# Design review: a nanobody against a TrmB-family regulator

## The two chains and the starting interface

The target is a TrmB family transcriptional regulator from unclassified Halorubrum, and the sequence used here may be only one domain of it. TrmB-family proteins are DNA-binding regulators best known from archaea.

Target sequence: MHAQNGVSERPPKREAPLTPLPEQLDSHAAKLLYLYLDAVGPATAEELSAALRIRKISLYPLLRHLASRDIVSRDGQTYRV

The binder is a nanobody of 114 residues, numbered, like the target, sequentially along the chain shown.

Starting binder sequence: DVQLQESGGGLVQAGGSLRLSCAASGSIDSIPVMGWWRQAPGKEREFVARIFNNGRTDLADSVKGRFTISIDSAENTLALQMNRLKPEDTAVYYCFAFAGGVYWGQGTQVTVSS

Here is the predicted structure of the unmutated complex.
């Protein structure tokens, strides 16, 4: 249920990384992942898996997707926002 | 929800030491990661240190060798031991915790005078 986001608001072109959320089923997980990286700092997939309680097999596709959209960047084994 | 309260800030001479504490409302041993950020006037916030519930710690390069982060399970507090303080360490220090969300304390002022 996503009554909070109607189509009436125009998605502004202010900040590109916040506009597209093509995977609505993962938006809560993506939000937590972003909040973790923003507040805690750069982290490995292992650290993210433990902190978010998401198994790595589910986490890697999310990280790959967010990286492809320039929401998250990877430097070696670590991810950052 | 986790409530965090910092204490231990103050005025200290350069070369001195100070110990910050952060009291948590829930069991600190159940919090996956906690740490410290700081913000000096007119500057962006800066990562200082973090500690994971498995005991691993990471510190910013600017404080390595001078600061130590630890958890005191008996007192249910996170601590930051700050040694050989420099005027550049002057800032408001914020405790943070990630536990299903991000929680911040109100901050404690540290002022290092020459």

Everything below is computed, not measured: the structures are predictions, and each binding change reflects how a structure prediction model rates that variant's interface. Whether any of these designs really binds is unknown.

The starting nanobody sits against helical parts of the target. The surface is largely nonpolar, built from the target's L35, Y36, A39, V40 and L52, with acidic D38 and E47 beside it. From CDR3, the binder's F96 packs against V40, F98 against Y36, V40 and L52, and V102 against L35 and A39. CDR1 adds V33, against Y36 and V40. In CDR2, the R50 side chain hydrogen-bonds to the backbone of V40 and P42, and R56 forms a salt bridge with E47. Framework residues W37, R45 and W104 contact the target around D38 and A39.

Each mutant below is compared with the running best at that point, and its swaps are kept only if it takes over that place.

## CDR2 and the start of CDR3

The first mutant pairs R to L at position 50, in CDR2, with F to V at position 96, in CDR3. It comes out behind in the prediction, and the starting design stays the running best. R50 had been hydrogen-bonding to the target's backbone at V40 and P42, while F96 packed on V40. The model no longer places either new side chain with confidence. Leucine's side chain cannot hydrogen-bond, which may contribute, but the pair does not show which swap matters.

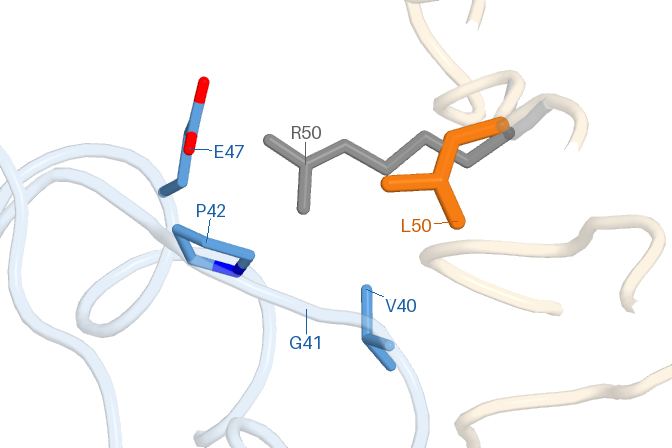
R to L at position 50, old side chain gray and new one orange, with the target's V40, G41, P42 and E47 in blue. Each close-up shows one of several predicted models, with close polar atoms joined by dashes; only those that persist from model to model count as bonds in the text.

The next mutant carries F to V at position 96 alone. Its predicted binding is far weaker, so it is set aside. The swap puts a much smaller nonpolar side chain where the phenylalanine had packed on the target's V40, and the placement of V96 is too uncertain to read contacts from. Lost bulk is a likely reason.

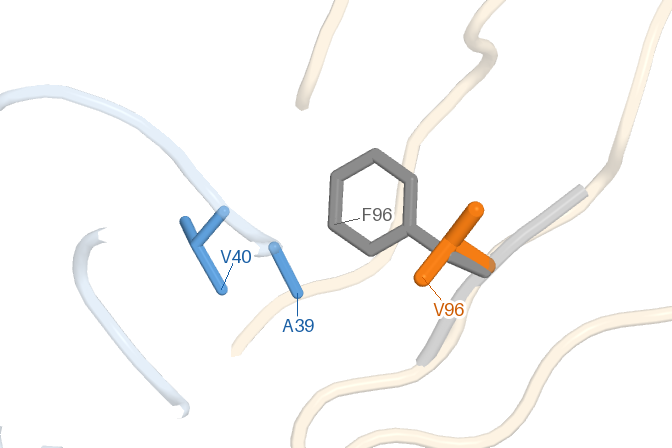
F to V at position 96, shown beside the target's A39 and V40.

Another mutant combines R to P at position 56, in CDR2, with F to Y at position 96. It falls far behind in silico, and the running best is unchanged. R56 had paired its positive charge with the target's E47; proline has no charge to offer, so losing that salt bridge probably hurts. Tyrosine keeps an aromatic ring at 96 but adds a polar hydroxyl. Neither new residue is confidently placed, and the two effects cannot be separated.

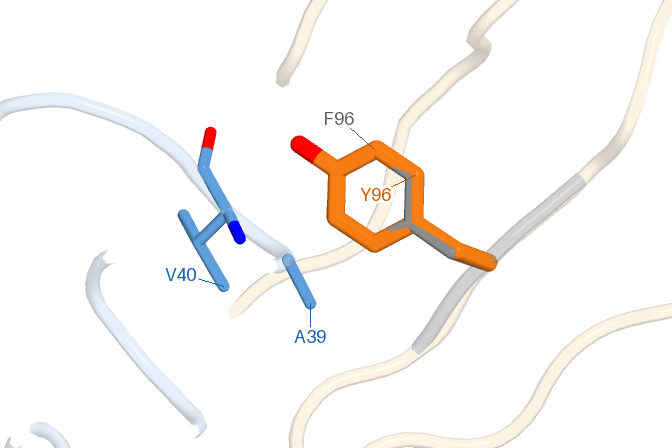
F to Y at position 96, drawn with the target's A39 and V40.

Position 96 is then changed by itself from F to Q. This mutant underperforms in silico and is not carried forward. The old side chain packed on the target's V40; no reliable contact can be assigned to the new one. Glutamine is polar, which plausibly suits a valine neighbor poorly.

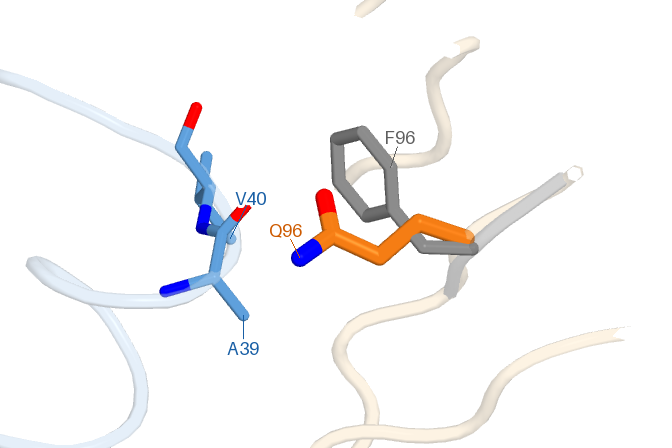
F to Q at position 96, with the target's A39 and V40 nearby.

## CDR1 beside the CDR3 aromatics

Attention moves to CDR1, with P to F at position 32. The mutant is computed to be far more favorable and becomes the running best. P32 had no steady contact with the target, whereas F32 packs on the target's Y36, A50 and A51. The pose shifts, and the binder's F98 gives up its contact with V40. The likely benefit is a large aromatic surface laid against nonpolar and aromatic neighbors.

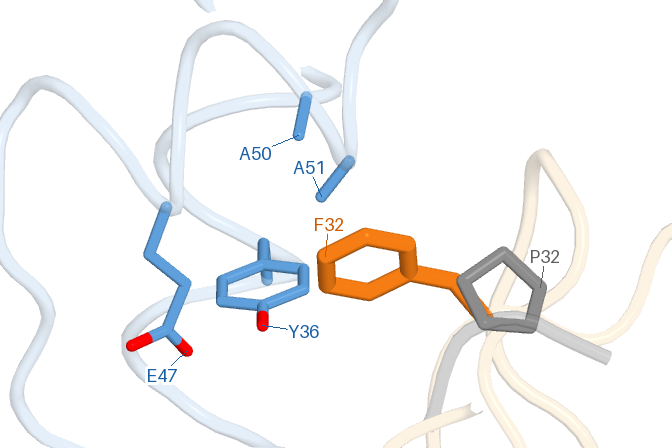
P to F at position 32, facing the target's Y36, E47, A50 and A51.

With F32 in place, the binder's F98 packs on the target's L32, Y36, A51 and L52. The following mutant makes F to M at position 98. Predicted binding is far weaker, and F98 stays. Methionine is nonpolar too, but it has no ring, and the model cannot place it confidently. That suggests greasiness alone is not enough here.

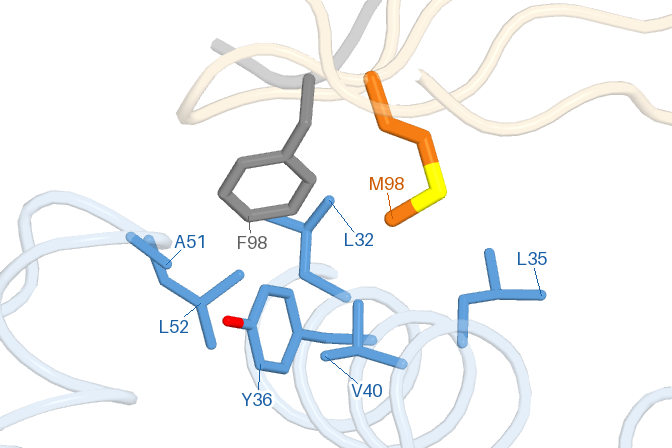
F to M at position 98, among the target's L32, L35, Y36, V40, A51 and L52.

A double mutant brings F to Y at position 98 and Y to T at position 103, both in CDR3. It comes out behind in the prediction and is dropped. Y98 still packs on the target's L32, Y36 and A51 but no longer on L52. Position 103 has no steady contact before or after. The pose shifts, and the binder's W104 loses its packing on P12. Tyrosine's hydroxyl may be unwelcome among these mostly nonpolar residues, though the threonine could also play a part.

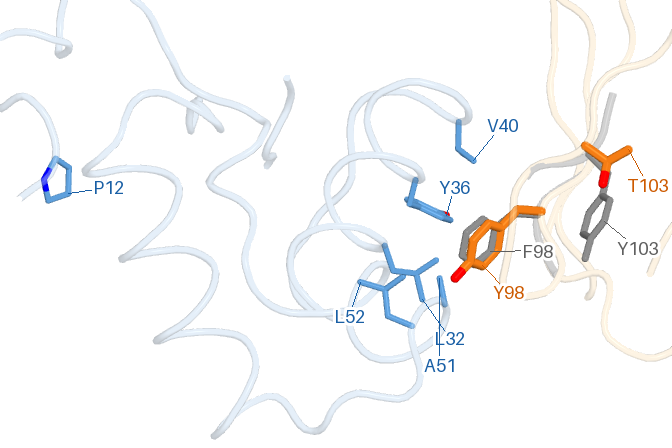
F to Y at position 98 and Y to T at position 103, with the target's P12, L32, Y36, V40, A51 and L52.

## The far side of CDR3, and CDR1 again

Further along CDR3, one mutant has G to M at position 100. It outperforms the running best in silico and replaces it. G100 made only a marginal contact with the target's L32; M100 packs on L52 and R53. W104 loses its contact with P12, evidently an affordable cost in the prediction. Glycine has no side chain to pack with, so the long nonpolar one that replaces it is the probable source of the gain.

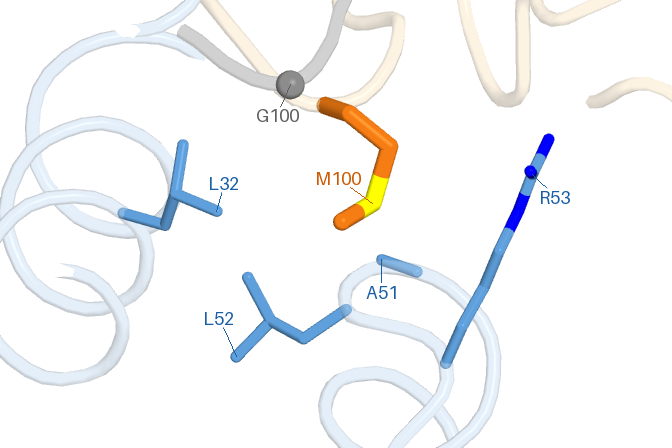
G to M at position 100, next to the target's L32, A51, L52 and R53.

Back in CDR1, F to I is tried at position 32. The prediction is unfavorable, so F32 remains. In the running best, F32 packs on the target's Y36, E47, A50 and A51; I32 keeps only A51. The pose moves: the binder's V33 loses Y36, F98 loses A51, and F52 trades E47 for V40, while R45 gains packing and a side-chain hydrogen bond to the backbone at P17. Isoleucine is smaller and has no ring, which fits the lost contacts around it.

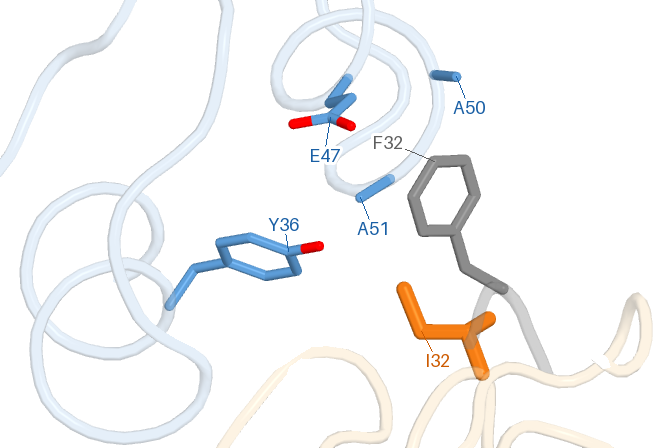
F to I at position 32, against the target's Y36, E47, A50 and A51.

Near the end of CDR3, the next mutant has Y to S at position 103. Its predicted binding is weaker, and the swap is not kept. Y103 now packs on the target's G6, and S103 reaches nothing steadily. The binder's Y94 picks up a contact with P17, but that does not appear to compensate. Serine is much smaller than tyrosine, a simple explanation for the lost contact.

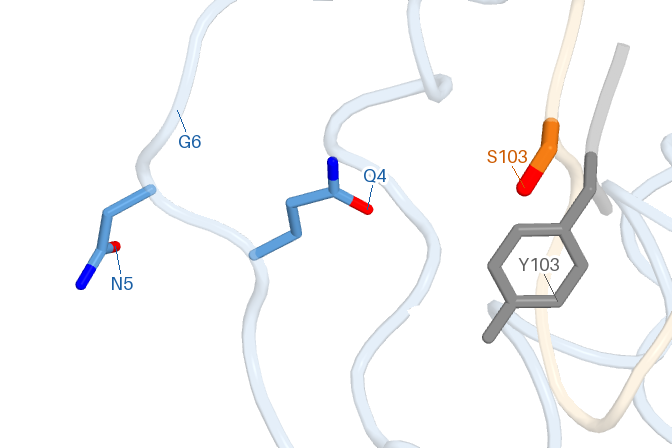
Y to S at position 103, close to the target's Q4, N5 and G6.

## The CDR3 core and its glycine neighbor

Two core positions change together in the next mutant: F to L at 96 and F to W at 98. It comes out ahead in the prediction and becomes the running best. L96 packs on the target's A39, where F96 had packed on V40. W98 touches L32, L35, Y36, V40 and L52, and its side chain hydrogen-bonds to the backbone of A51. As the pose shifts, the binder's V33 loses Y36, and W37 exchanges its contacts with A39 for packing on V40. Tryptophan's larger aromatic surface may help, but the pair does not say how much either swap contributes.

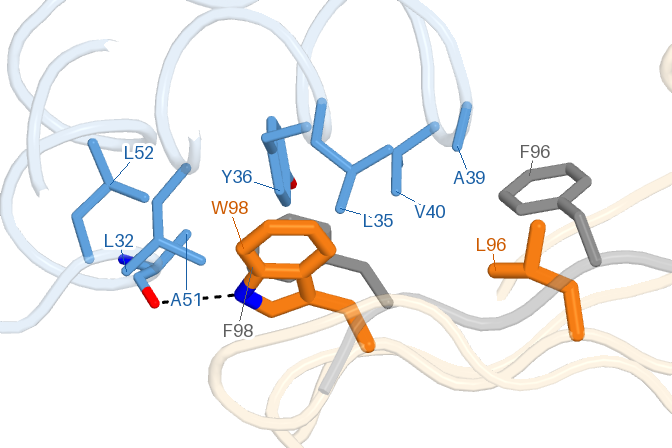
F to L at position 96 and F to W at position 98, with the target's L32, L35, Y36, A39, V40, A51 and L52.

Next comes G to W at position 101, in CDR3. The prediction is about level with the running best, which therefore stands. G101 only grazed the target's L32, and W101 packs on both L32 and L35 in a shifted pose. Extra contacts would suggest a gain, so the contacts do not explain the flat result.

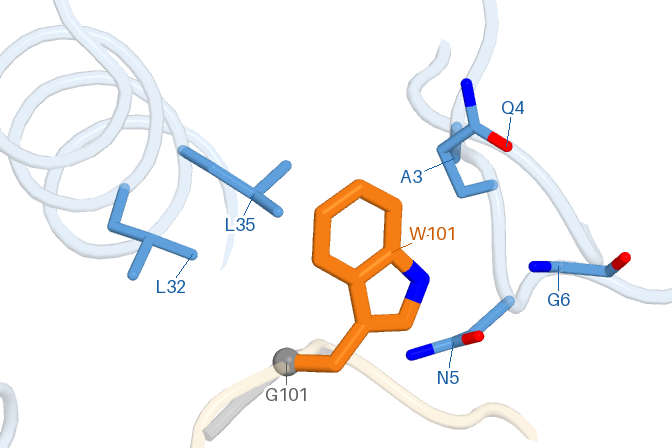
G to W at position 101, near the target's A3, Q4, N5, G6, L32 and L35.

A CDR1 double mutant joins S to L at position 30 with F to I at position 32. It is computed to be far less favorable and goes no further. L30, like S30, makes only a marginal contact with the target's R53. I32 again keeps A51 alone, losing Y36, E47 and A50. The pose shifts; the binder's W98 swaps L52 for A51 as a packing partner, and R50 gains a side-chain hydrogen bond to the backbone of P42. The smaller, ringless side chain at 32 is a likely contributor, but leucine at 30 is not cleared.

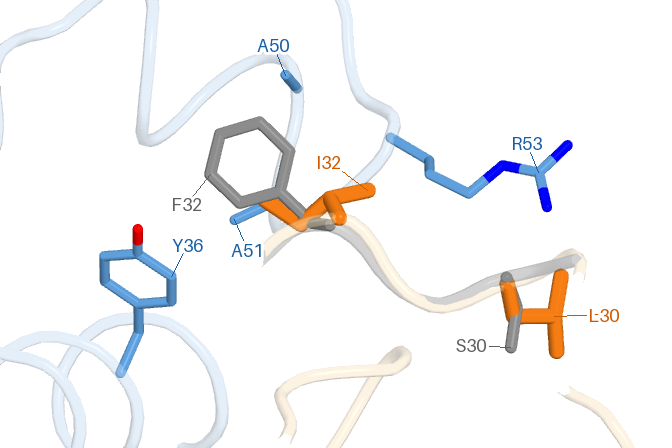
S to L at position 30 and F to I at position 32, with the target's Y36, A50, A51 and R53.

The tryptophan at position 98 is then replaced by tyrosine. W to Y leaves predicted binding far weaker, and W98 stays. The old side chain packed on five target residues, L32, L35, Y36, V40 and L52, and hydrogen-bonded to the backbone of A51. Y98 has no trustworthy placement. Its smaller ring and polar hydroxyl are both plausible problems at such a nonpolar spot.

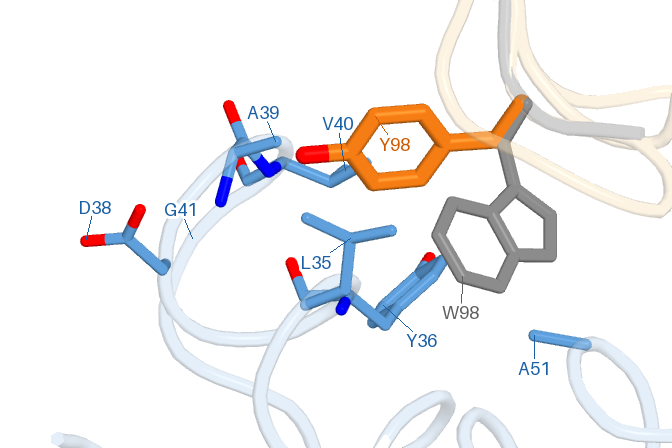
W to Y at position 98, beside the target's L35, Y36, D38, A39, V40, G41 and A51.

## CDR1, CDR2 and the CDR3 glycine

One mutant spans two loops, with S to G at position 30 in CDR1 and R to K at position 50 in CDR2. Predicted binding is stronger, and both swaps are carried forward. G30 loses the faint contact S30 had with the target's R53. K50 keeps the side-chain hydrogen bond to the backbone of V40, as a basic, polar side chain can. The pose shifts, but the listed contacts do not explain the improvement or show which swap earns it.

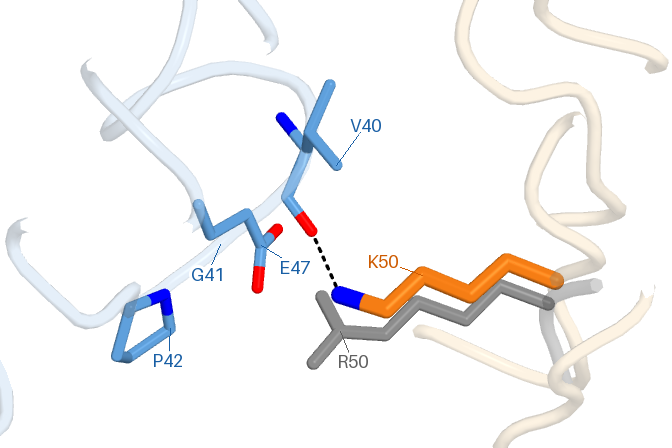
R to K at position 50, with the target's V40, G41, P42 and E47.

Position 101 returns with G to I. This mutant drops far behind in silico, and the glycine stays. I101 has no steady contact with the target. In the shifted pose, the binder's F32 loses Y36 and E47, and K50 loses its hydrogen bond to V40. Elsewhere V33 packs on Y36, R45 forms a salt bridge with D38, and F47 packs on P42. The lost contacts probably outweigh these gains.

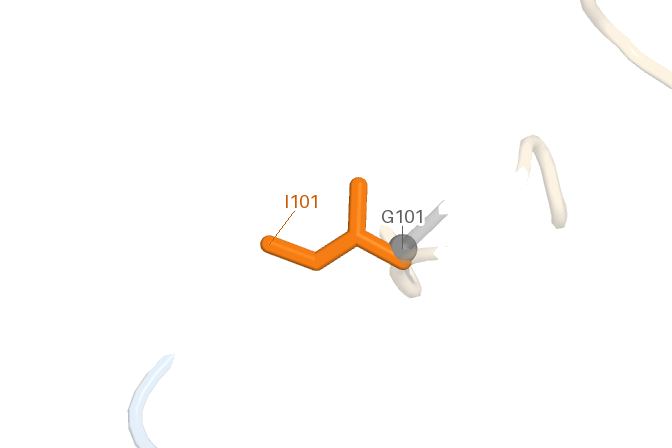
G to I at position 101, where no target residue lies close enough to be drawn.

At position 98, W to F gives a result about equal to the running best, so W98 is retained. F98 packs on the target's Y36, A51 and L52 in a shifted pose, without the tryptophan's contacts to L32, L35 and V40 or its hydrogen bond to the backbone of A51. The shorter contact list does not explain why the prediction holds level, but both side chains are aromatic and lack tyrosine's hydroxyl.

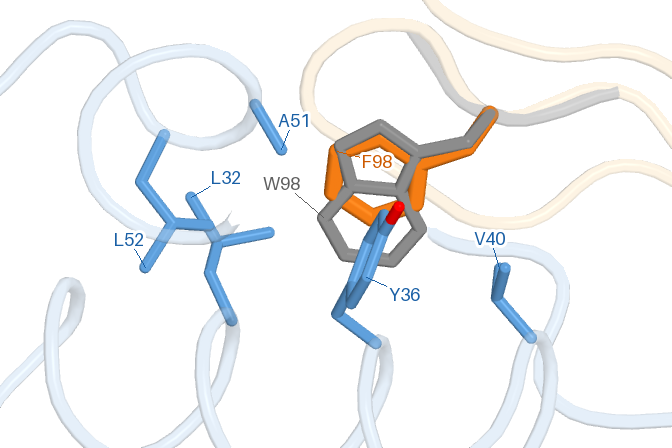
W to F at position 98, among the target's L32, Y36, V40, A51 and L52.

Another CDR3 pair makes G to F at position 101 and Y to F at position 103. It is computed to be far less favorable and is not adopted. F101 packs on the target's A3 and L35, while position 103 lacks steady contact both before and after. The pose shifts. The added packing gives no hint of such a large drop, and the pair leaves open which swap is responsible.

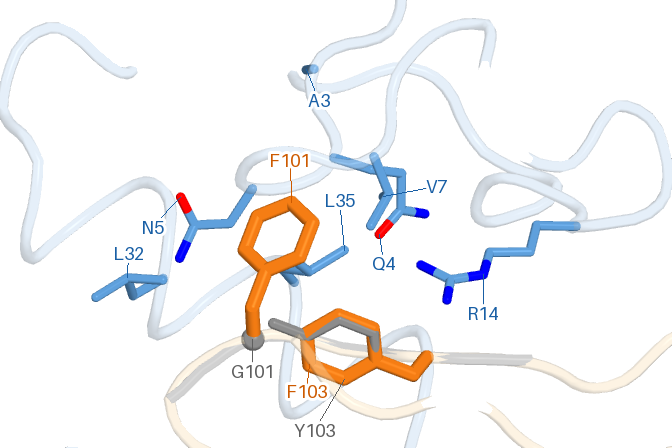
G to F at position 101 and Y to F at position 103, near the target's A3, Q4, N5, V7, R14, L32 and L35.

## The resulting design

The overall best is the mutant that introduced G30 and K50. Relative to the starting design it carries S30G, P32F, R50K, F96L, F98W and G100M, and its predicted binding is far stronger.

Final binder sequence: DVQLQESGGGLVQAGGSLRLSCAASGSIDGIFVMGWWRQAPGKEREFVAKIFNNGRTDLADSVKGRFTISIDSAENTLALQMNRLKPEDTAVYYCLAWAMGVYWGQGTQVTVSS

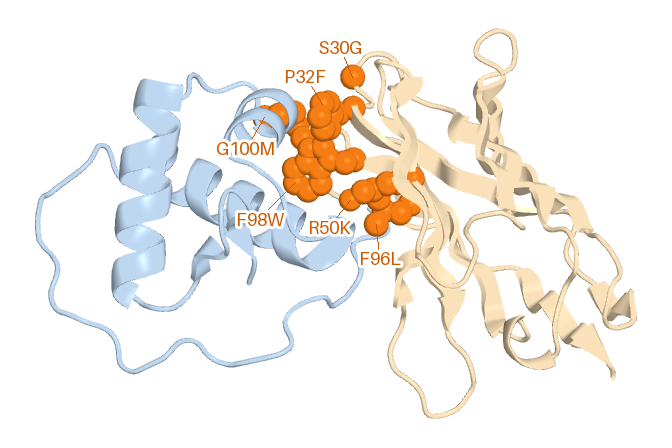
The whole final complex, target pale blue and binder pale orange, with side chains that differ from the start as orange spheres.

## What this target wants from a binder

The predictions favor an aromatic core against the target's nonpolar helical surface. Binder position 32 wants a large aromatic: phenylalanine far outperforms proline, and both mutants with isoleucine fall behind. Position 98 wants tryptophan or phenylalanine, which come out level in the one direct comparison. Methionine fails there, as does tyrosine, once alone and once in a pair.

Position 96 is less settled. Leucine works beside W98, while valine and glutamine each weaken the prediction on their own; tyrosine was seen only alongside the loss of R56. A nonpolar side chain larger than valine looks safest. At position 100, methionine improves on glycine by reaching L52 and R53, though nothing else was tried.

Around this core, position 50 suits a basic side chain that can hydrogen-bond to the backbone of V40. Lysine arrived with G30, so its advantage over arginine is unproven. At position 56, R56 answers the negative charge of E47; proline there did badly, but only in a pair.

It seems wise to leave G101 alone: tryptophan brings no gain, isoleucine is far worse, and phenylalanine fails in a pair, even where new contacts form. Y103 is also best kept, since serine weakens the prediction and the threonine and phenylalanine versions lose in pairs. The broader caution is that added contacts do not guarantee a better prediction. What the predictions favor is well-matched aromatic packing with the polar contacts at V40 and E47 preserved.